# Shaping a nanobody against a zinc ribbon domain-containing protein

A tryptophan on a helix, surrounded by leucines, phenylalanines and tyrosines, marks the site addressed here on a zinc ribbon domain-containing protein from Bacteroidaceae. The binder is a nanobody. All structures and outcomes come from computer prediction, and none from experiment.

Target sequence: MDIDNEKKYCQSCGMPLDIEGISEYGTNSDGTLNQEFCSCCLNSGKYLFDFSMEYLIYLWGLFPDSYNQIAGTNYKSEELRNVLSDRLPNLKRWKQKIRH

Starting nanobody: QVQLQESGGGLVQAGGSLRLSCAASGRTLNLLAVGWFRQAPGKEREFVATIILFSGFTYYTDSVKGRFTISRDNAKNTVYLQMNSLKPDDTAVYYCAALDVEDSPSLGLEDFDYWGQGTQVTVSS

Here is the predicted structure of the unmutated complex.
Amino acid sequence: MDIDNEKKYCQSCGMPLDIEGISEYGTNSDGTLNQEFCSCCLNSGKYLFDFSMEYLIYLWGLFPDSYNQIAGTNYKSEELRNVLSDRLPNLKRWKQKIRH
Amino acid sequence: QVQLQESGGGLVQAGGSLRLSCAASGRTLNLLAVGWFRQAPGKEREFVATIILFSGFTYYTDSVKGRFTISRDNAKNTVYLQMNSLKPDDTAVYYCAALDVEDSPSLGLEDFDYWGQGTQVTVSS
Repeated sequence: MDIDNEKKYCQSCGMPLDIEGISEYGTNSDGTLNQEFCSCCLNSGKYLFDFSMEYLIYLWGLFPDSYNQIAGTNYKSEELRNVLSDRLPNLKRWKQKIRH
Repeated sequence: QVQLQESGGGLVQAGGSLRLSCAASGRTLNLLAVGWFRQAPGKEREFVATIILFSGFTYYTDSVKGRFTISRDNAKNTVYLQMNSLKPDDTAVYYCAALDVEDSPSLGLEDFDYWGQGTQVTVSS
């Protein structure tokens, strides 16, 4: 069993993963589970939306209660946007892979 | 640029169940939400349920909570409304609607961009 206390986040939307009984994972192109993404973001290896990272952060700020219910937090809109502005650029979907 | 097609309506006895389907096609990657609305004769169209696609969160009008469930099948670009414990007061034309992310997000009727043709649900006593 993994005893790492580090939180895991969907590598697209930034929602916390590994919440027992709640987390739904995305799927790879071969139909197997992808535990790095939630099912709202990834299906059969394809992203389910093409919003920009900045717009996704804006959208989360419009629906902070949705985030708070899953994550067990109490952010207001601006607070959530600030948290995600720090988190999302480091996620696989948004991180530049070019380190040339 | 999004087309919505409802199906699954019909006649059912009180206490029965129906599942409505809303198949979406076209530019679906920009959709923020899909919802169900209904309109009974002589009444204004009312909100029933919506799912926020990027988060998976669902919202319901009070009169259907515990009886109706909105869900999605990402493989088919389809949103469902499972309607259980139906009552005669649920009789209406049910509309699927979709909200484009580029508009002002809202769950109200005037804010949804795309609408299906509607499917009749009739609940007999």

Residues are numbered sequentially along each chain, not by an antibody scheme. Each design is made from, and compared with, the best so far, called the working design.

At the outset, the binder's CDR1 lies along the target loop from Leu48 to Asp50. CDR2 sets Phe54 among hydrophobic target residues including Trp60, while CDR3 meets the helix bearing target Tyr55 and Leu62. Framework Asn74 hydrogen bonds to the backbone of target Ser39.

## 1. Positions 57 and 101

This design has tyrosine in place of Phe57 in CDR2 and alanine in place of Val101 in CDR3. Phe57 rests against target Ser66 and Ile70. Val101 touches target Phe51 and Tyr55, and its backbone hydrogen bonds to the latter.

The modelled interface improves, and this becomes the working design. Tyr57 lies along target Asp65, Ser66 and Gln69, hydrogen bonding to Gln69, while Ala101 keeps the Phe51 contact and the backbone bond. A hydroxyl plausibly suits this polar stretch of helix, though either mutation could account for the gain.

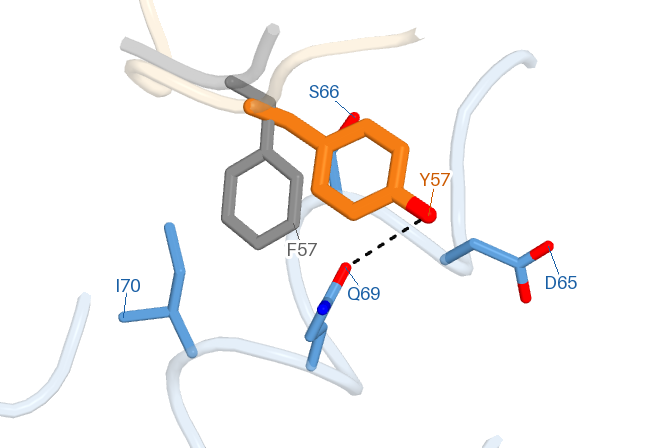
Tyrosine in place of Phe57 beside target Asp65, Ser66, Gln69 and Ile70, with the old side chain gray, the new one orange and target residues blue. Throughout, dashed lines are the polar contacts of just the one model drawn; only those that persist from model to model count as bonds in the text.

## 2. Position 105

Alanine goes in place of Pro105, a CDR3 residue that leans on target Leu62.

The design ranks about the same and is not kept. Ala105 has no consistent target contact, suggesting that the proline's contact with Leu62 contributes little here.

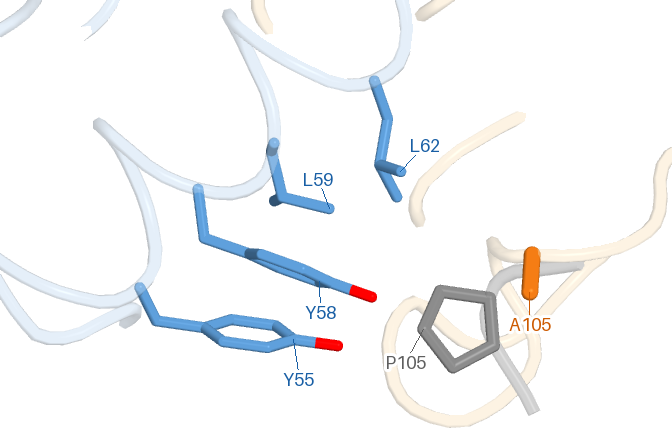
Alanine in place of Pro105, with target Tyr55, Tyr58, Leu59 and Leu62.

## 3. Positions 57 and 59

CDR2 receives aspartate in place of Tyr57 and isoleucine in place of Tyr59. Tyr57 holds the bond to target Gln69, whereas Tyr59 only grazes target Phe63 and Ser66.

The result is a poorer predicted binder. Asp57 hydrogen bonds to target Ser66 but reaches neither Asp65 nor Gln69, and Ile59 makes no lasting contact. A short acid may be unable to substitute for a ring spanning the helix surface.

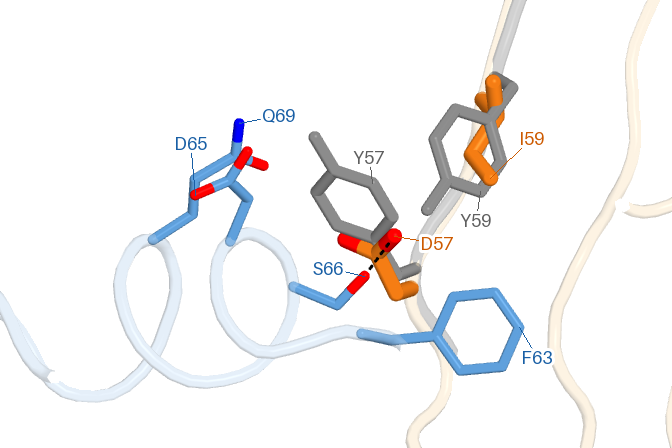
Aspartate in place of Tyr57 and isoleucine in place of Tyr59, with target Phe63, Asp65, Ser66 and Gln69.

## 4. Positions 29 and 32

CDR1 takes phenylalanine in place of both Leu29 and Leu32. Leu29 touches target Leu48 and Phe49 and shares a backbone-to-backbone hydrogen bond with Asp50. Leu32 meets target Leu59 and Phe63.

The design scores below the working design. Phe29 keeps the bond and Leu48 but loses Phe49, and Phe32 finds no new partners. The rigid rings seem to add bulk without improving the fit.

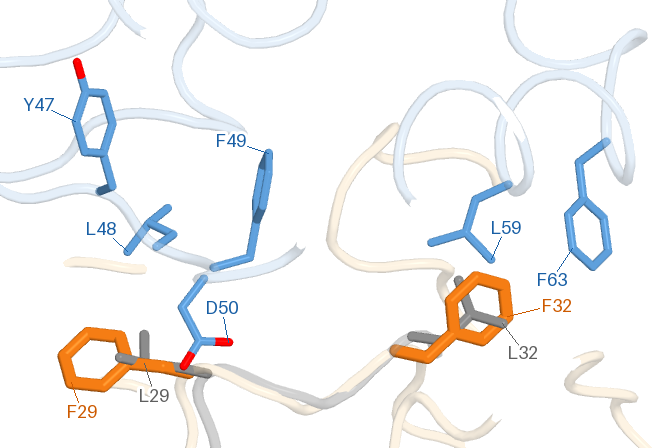
Phenylalanine in place of Leu29 and Leu32, with target Leu48, Phe49, Asp50, Leu59 and Phe63.

## 5. Positions 53 and 54

Here CDR2 has phenylalanine in place of Leu53 and leucine in place of Phe54. Leu53 brushes target Cys40, while Phe54 nestles among target Phe49, Leu56, Leu59 and Trp60.

By the model, this design is far less likely to bind. Phe53 remains peripheral, Leu54 misses target Leu59, and Leu29 loses its backbone bond to target Asp50. Leucine probably fills the hydrophobic pocket less completely, although the mutation at 53 may share the blame.

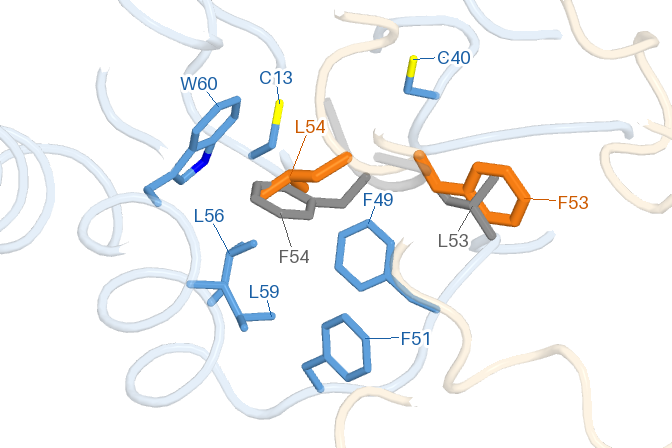
Phenylalanine in place of Leu53 and leucine in place of Phe54, with target Cys40, Phe49, Leu56, Leu59 and Trp60.

## 6. Positions 31 and 52

The mutations are tryptophan in place of Leu31 in CDR1 and serine in place of Ile52 in CDR2. Leu31 lightly touches target Phe51, and Ile52 skims target Phe63 and Ser66.

The design ranks far worse, and the model cannot place it reliably on the target. There are thus no new contacts to interpret. One or both original residues may help support the loops.

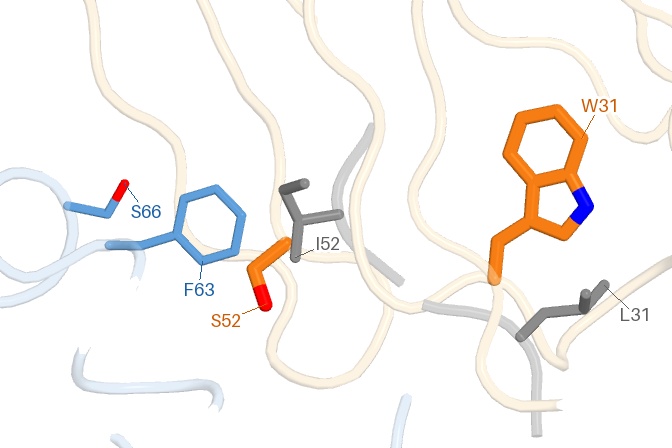
Tryptophan in place of Leu31 and serine in place of Ile52, with target Phe63 and Ser66.

## 7. Positions 54 and 105

This design carries tyrosine in place of Phe54, in the pocket by target Trp60, and phenylalanine in place of Pro105, next to target Leu62.

The modelled interface deteriorates. Tyr54 keeps the pocket contacts, adds target Phe51 and hydrogen bonds to the backbone of target Leu59, while Phe105 hardly meets Leu62. Burying a hydroxyl may cost more than its bond returns, or the new ring may disturb CDR3.

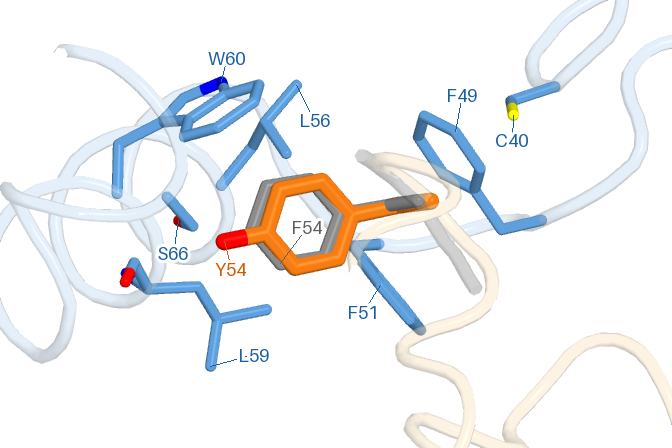
Tyrosine in place of Phe54, with target Phe49, Phe51, Leu56, Leu59 and Trp60.

## 8. Positions 29 and 55

Isoleucine goes in place of Leu29, which lies along target Leu48 to Asp50, and glutamine in place of Ser55, a CDR2 residue against target Trp60.

The design is less likely to bind, by the model. Gln55 keeps Trp60 and adds target Phe63. Ile29 still touches the target loop but lacks the backbone bond to Asp50, perhaps because branching close to the main chain hinders that pairing.

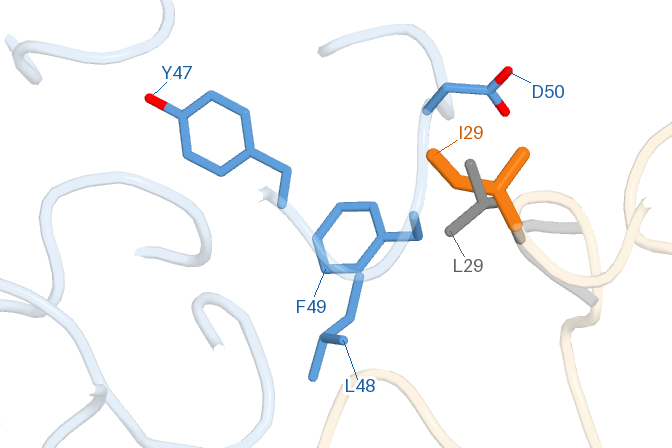
Isoleucine in place of Leu29, with target Tyr47, Leu48, Phe49 and Asp50.

## 9. Position 102

CDR3 receives threonine in place of Glu102, which makes only glancing contact with target Tyr55.

This is a better predicted binder and becomes the working design. The backbone bond to target Tyr55 passes from Ala101 to Thr102, and Ala101 now rests against that ring. Target Tyr58 gains a hydrogen bond from the Asp103 backbone and contact with Pro105. The compact, uncharged threonine apparently lets the loop settle along the helix.

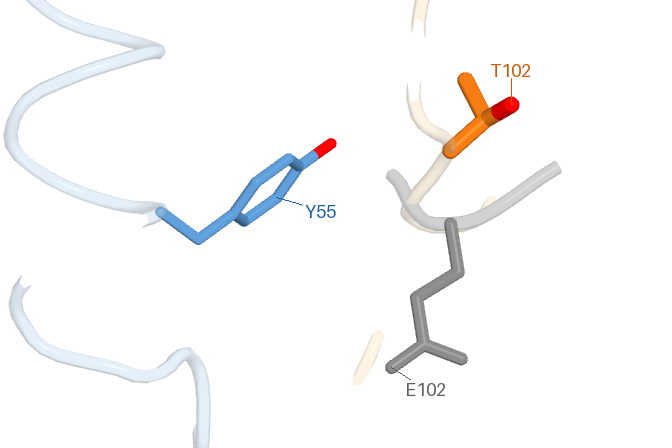
Threonine in place of Glu102, with target Tyr55.

## 10. Position 34

The mutation is methionine in place of Val34, a CDR1 residue with no regular target contact.

The design ranks worse. Met34 also stays clear of the target, yet Thr102 and Asp103 lose their backbone bonds, and the bond to target Tyr55 returns to Ala101. A longer side chain may shift the loops from within the nanobody.

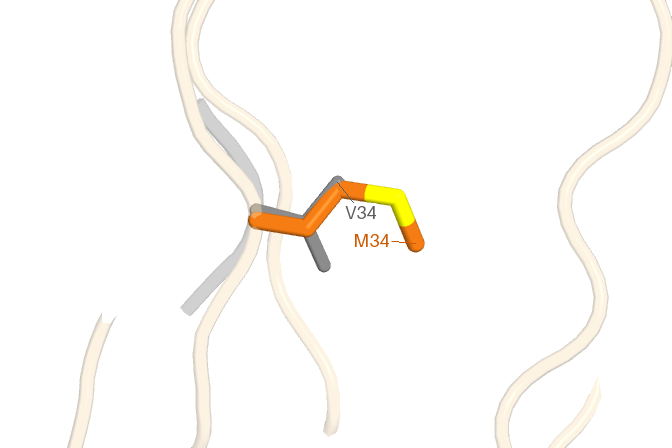
Methionine in place of Val34, with no target residue near enough to draw.

## 11. Positions 30 and 57

This design has tryptophan in place of Asn30, a CDR1 residue at the fringe of target Asp50 and Phe51, and histidine in place of Tyr57, which touches target Ser66 and bonds to Gln69.

It scores below the working design. Trp30 lies against Asp50 and Phe51, but His57 retains only Ser66, and the backbone bonds of Thr102 and Asp103 disappear. Histidine may be too short to reach Gln69.

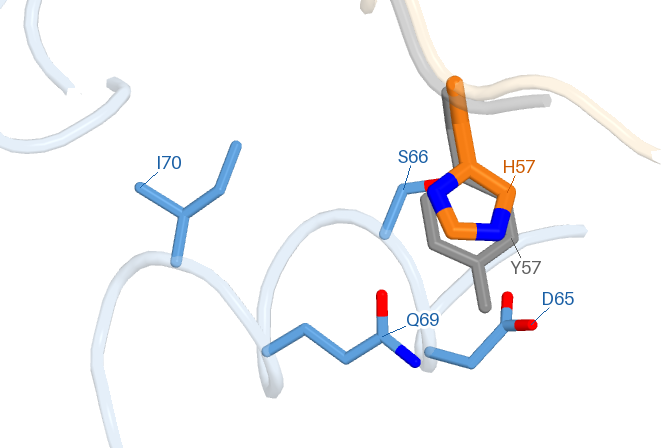
Histidine in place of Tyr57, with target Asp65, Ser66, Gln69 and Ile70.

## 12. Positions 30 and 105

Glutamate goes in place of Asn30, near target Asp50 and Phe51, and leucine in place of Pro105, which now touches target Tyr58 and Leu62.

The modelled interface deteriorates sharply. Glu30 brings its negative charge close to that of Asp50, Leu105 keeps only Tyr58, and Asp103 loses its backbone bond. Charge repulsion and a rearranged CDR3 could both contribute.

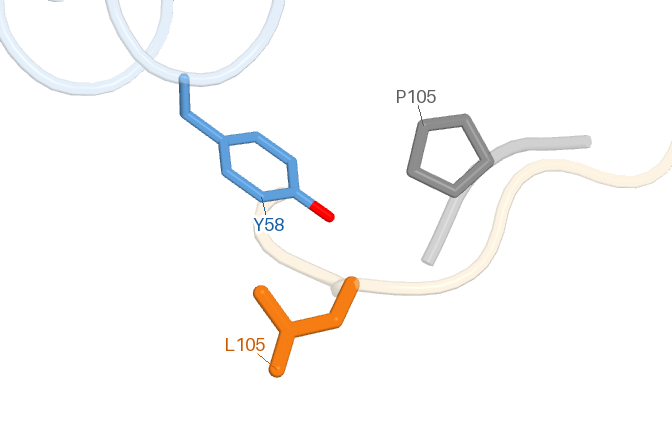
Leucine in place of Pro105 with target Tyr58, the old binder overlaid on the new pose.

## 13. Positions 101 and 102

CDR3 takes tyrosine in place of both Ala101, which touches target Phe51 and Tyr55, and Thr102, whose backbone bonds to Tyr55.

The result is a much poorer predicted binder. Tyr101 gains no partners, and Tyr102 has no stable contact. Further away, Leu29 loses its bond to target Asp50 and Tyr57 its bond to target Gln69, suggesting that the added bulk displaces the whole binder.

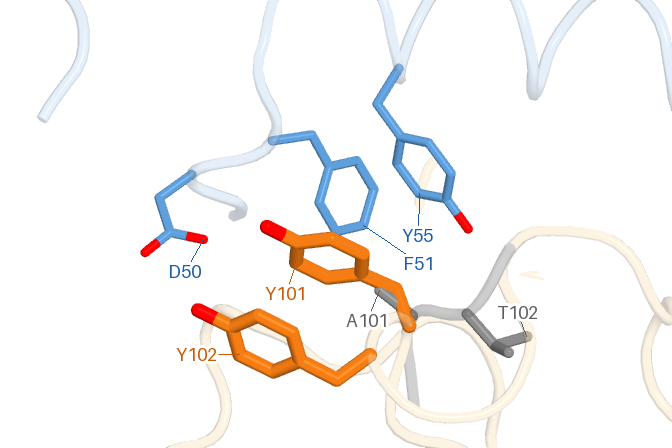
Tyrosine in place of Ala101 and Thr102, with target Asp50, Phe51 and Tyr55.

## 14. Positions 32 and 104

The mutations are methionine in place of Leu32, which meets target Leu59, and isoleucine in place of Ser104, a CDR3 residue that grazes target Tyr58.

This design ranks worse. Met32 trades Leu59 for target Phe63, Ile104 remains marginal, and Thr102 and Asp103 lose their backbone bonds. Either mutation may unseat CDR3.

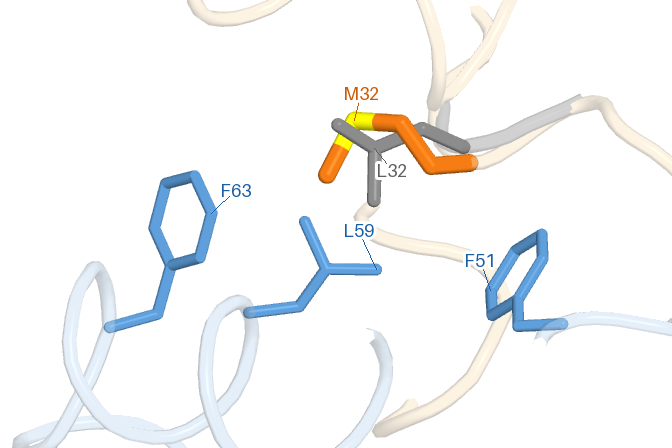
Methionine in place of Leu32, with target Phe51, Leu59 and Phe63.

## 15. Position 103

Glutamate goes in place of Asp103, whose backbone hydrogen bonds to target Tyr58.

The prediction is essentially unchanged, and aspartate stays. Glu103 makes the same bond, as might be expected when the main chain supplies the contact.

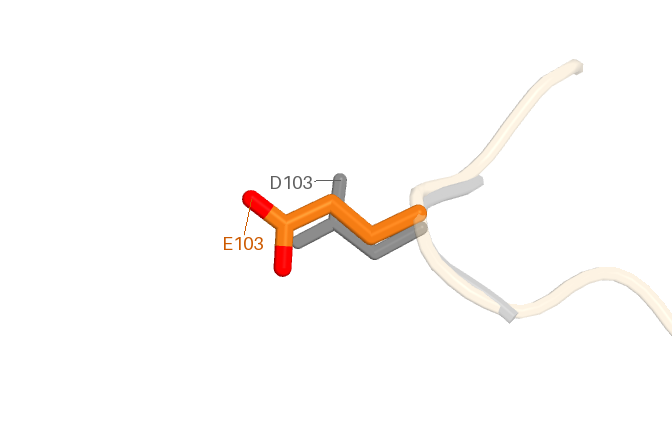
Glutamate in place of Asp103, with no target residue near enough to draw.

## 16. Position 100

This design has glutamate in place of Asp100, a CDR3 residue without a persistent target contact.

It scores level with the working design and is not adopted. Glu100 likewise stays off the target. Pro105 loses contact with target Tyr58, apparently at little cost.

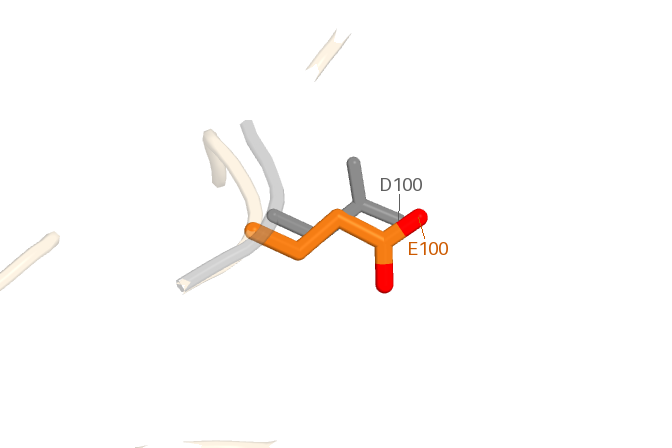
Glutamate in place of Asp100, with no target residue near enough to draw.

## 17. Position 107

CDR3 receives glycine in place of Leu107, which rests against target Phe63.

By the model, binding becomes less likely. Gly107 only skims target Leu62 and Phe63, and the backbone bonds to target Tyr55 and Tyr58 move from Thr102 and Asp103 to Ala101 and Pro105. Leucine probably both covers Phe63 and steadies the loop.

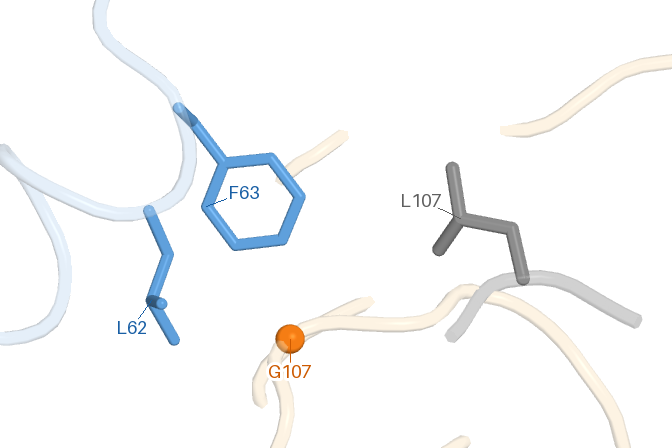
Glycine in place of Leu107 with target Leu62 and Phe63, the old binder overlaid on the new pose.

## 18. Positions 56 and 103

Tyrosine goes in place of Gly56, a CDR2 residue just brushing target Cys40, and glutamate in place of Asp103, which bonds through its backbone to target Tyr58.

The design ranks far worse. Tyr56 touches target Cys40 and Ile70 and hydrogen bonds to the backbone of target Glu24, but Tyr57 loses its bond to target Gln69 and Glu103 leaves Tyr58. Since Glu103 alone is neutral, Tyr56 is the likelier cause, perhaps by crowding or straining CDR2.

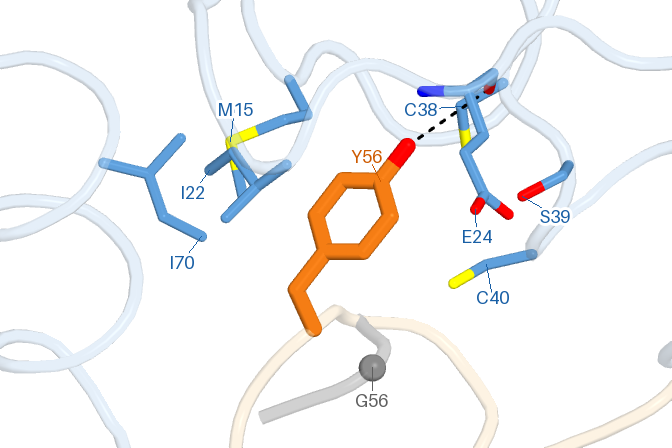
Tyrosine in place of Gly56, with target Glu24, Cys40 and Ile70 among the surrounding residues.

## What the target wants from a binder

Design 9 is the best overall, with tyrosine in place of Phe57, alanine in place of Val101 and threonine in place of Glu102. It ranks far better than the starting nanobody, and its interface is predicted with confidence.

Final nanobody: QVQLQESGGGLVQAGGSLRLSCAASGRTLNLLAVGWFRQAPGKEREFVATIILFSGYTYYTDSVKGRFTISRDNAKNTVYLQMNSLKPDDTAVYYCAALDATDSPSLGLEDFDYWGQGTQVTVSS

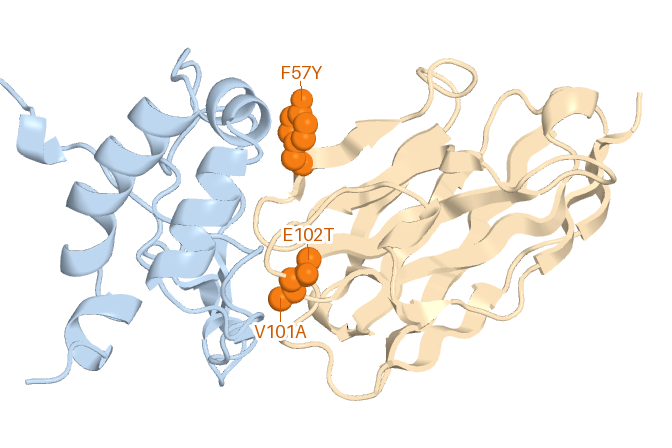
The final complex, with the target pale blue, the binder pale orange and side chains differing from the start shown as orange spheres.

The predictions favor a hydrophobic center, with binder Phe54 among target Phe49, Leu56, Leu59 and Trp60, Leu32 against target Leu59, and Leu107 against target Phe63. Around it, they favor leucine at 29, preserving the backbone pairing with target Asp50, and tyrosine at 57, reaching target Gln69. Ser55 against target Trp60 and Asn74 by target Ser39 also remain in the interface.

In CDR3, compact residues at 101 and 102 are preferred, with the backbone of 102 and 103 bonding to target Tyr55 and Tyr58. Either acidic residue is tolerated at 100 or 103.

The predictions disfavor glycine at 107, methionine at 34 and, probably, a large ring at 56. Paired mutations, whose effects cannot be separated, also caution against an acid near target Asp50, added bulk in CDR1 or at 101 and 102, and replacing Phe54 or Ile52. New contacts repeatedly accompany a poorer prediction when existing hydrogen bonds are lost.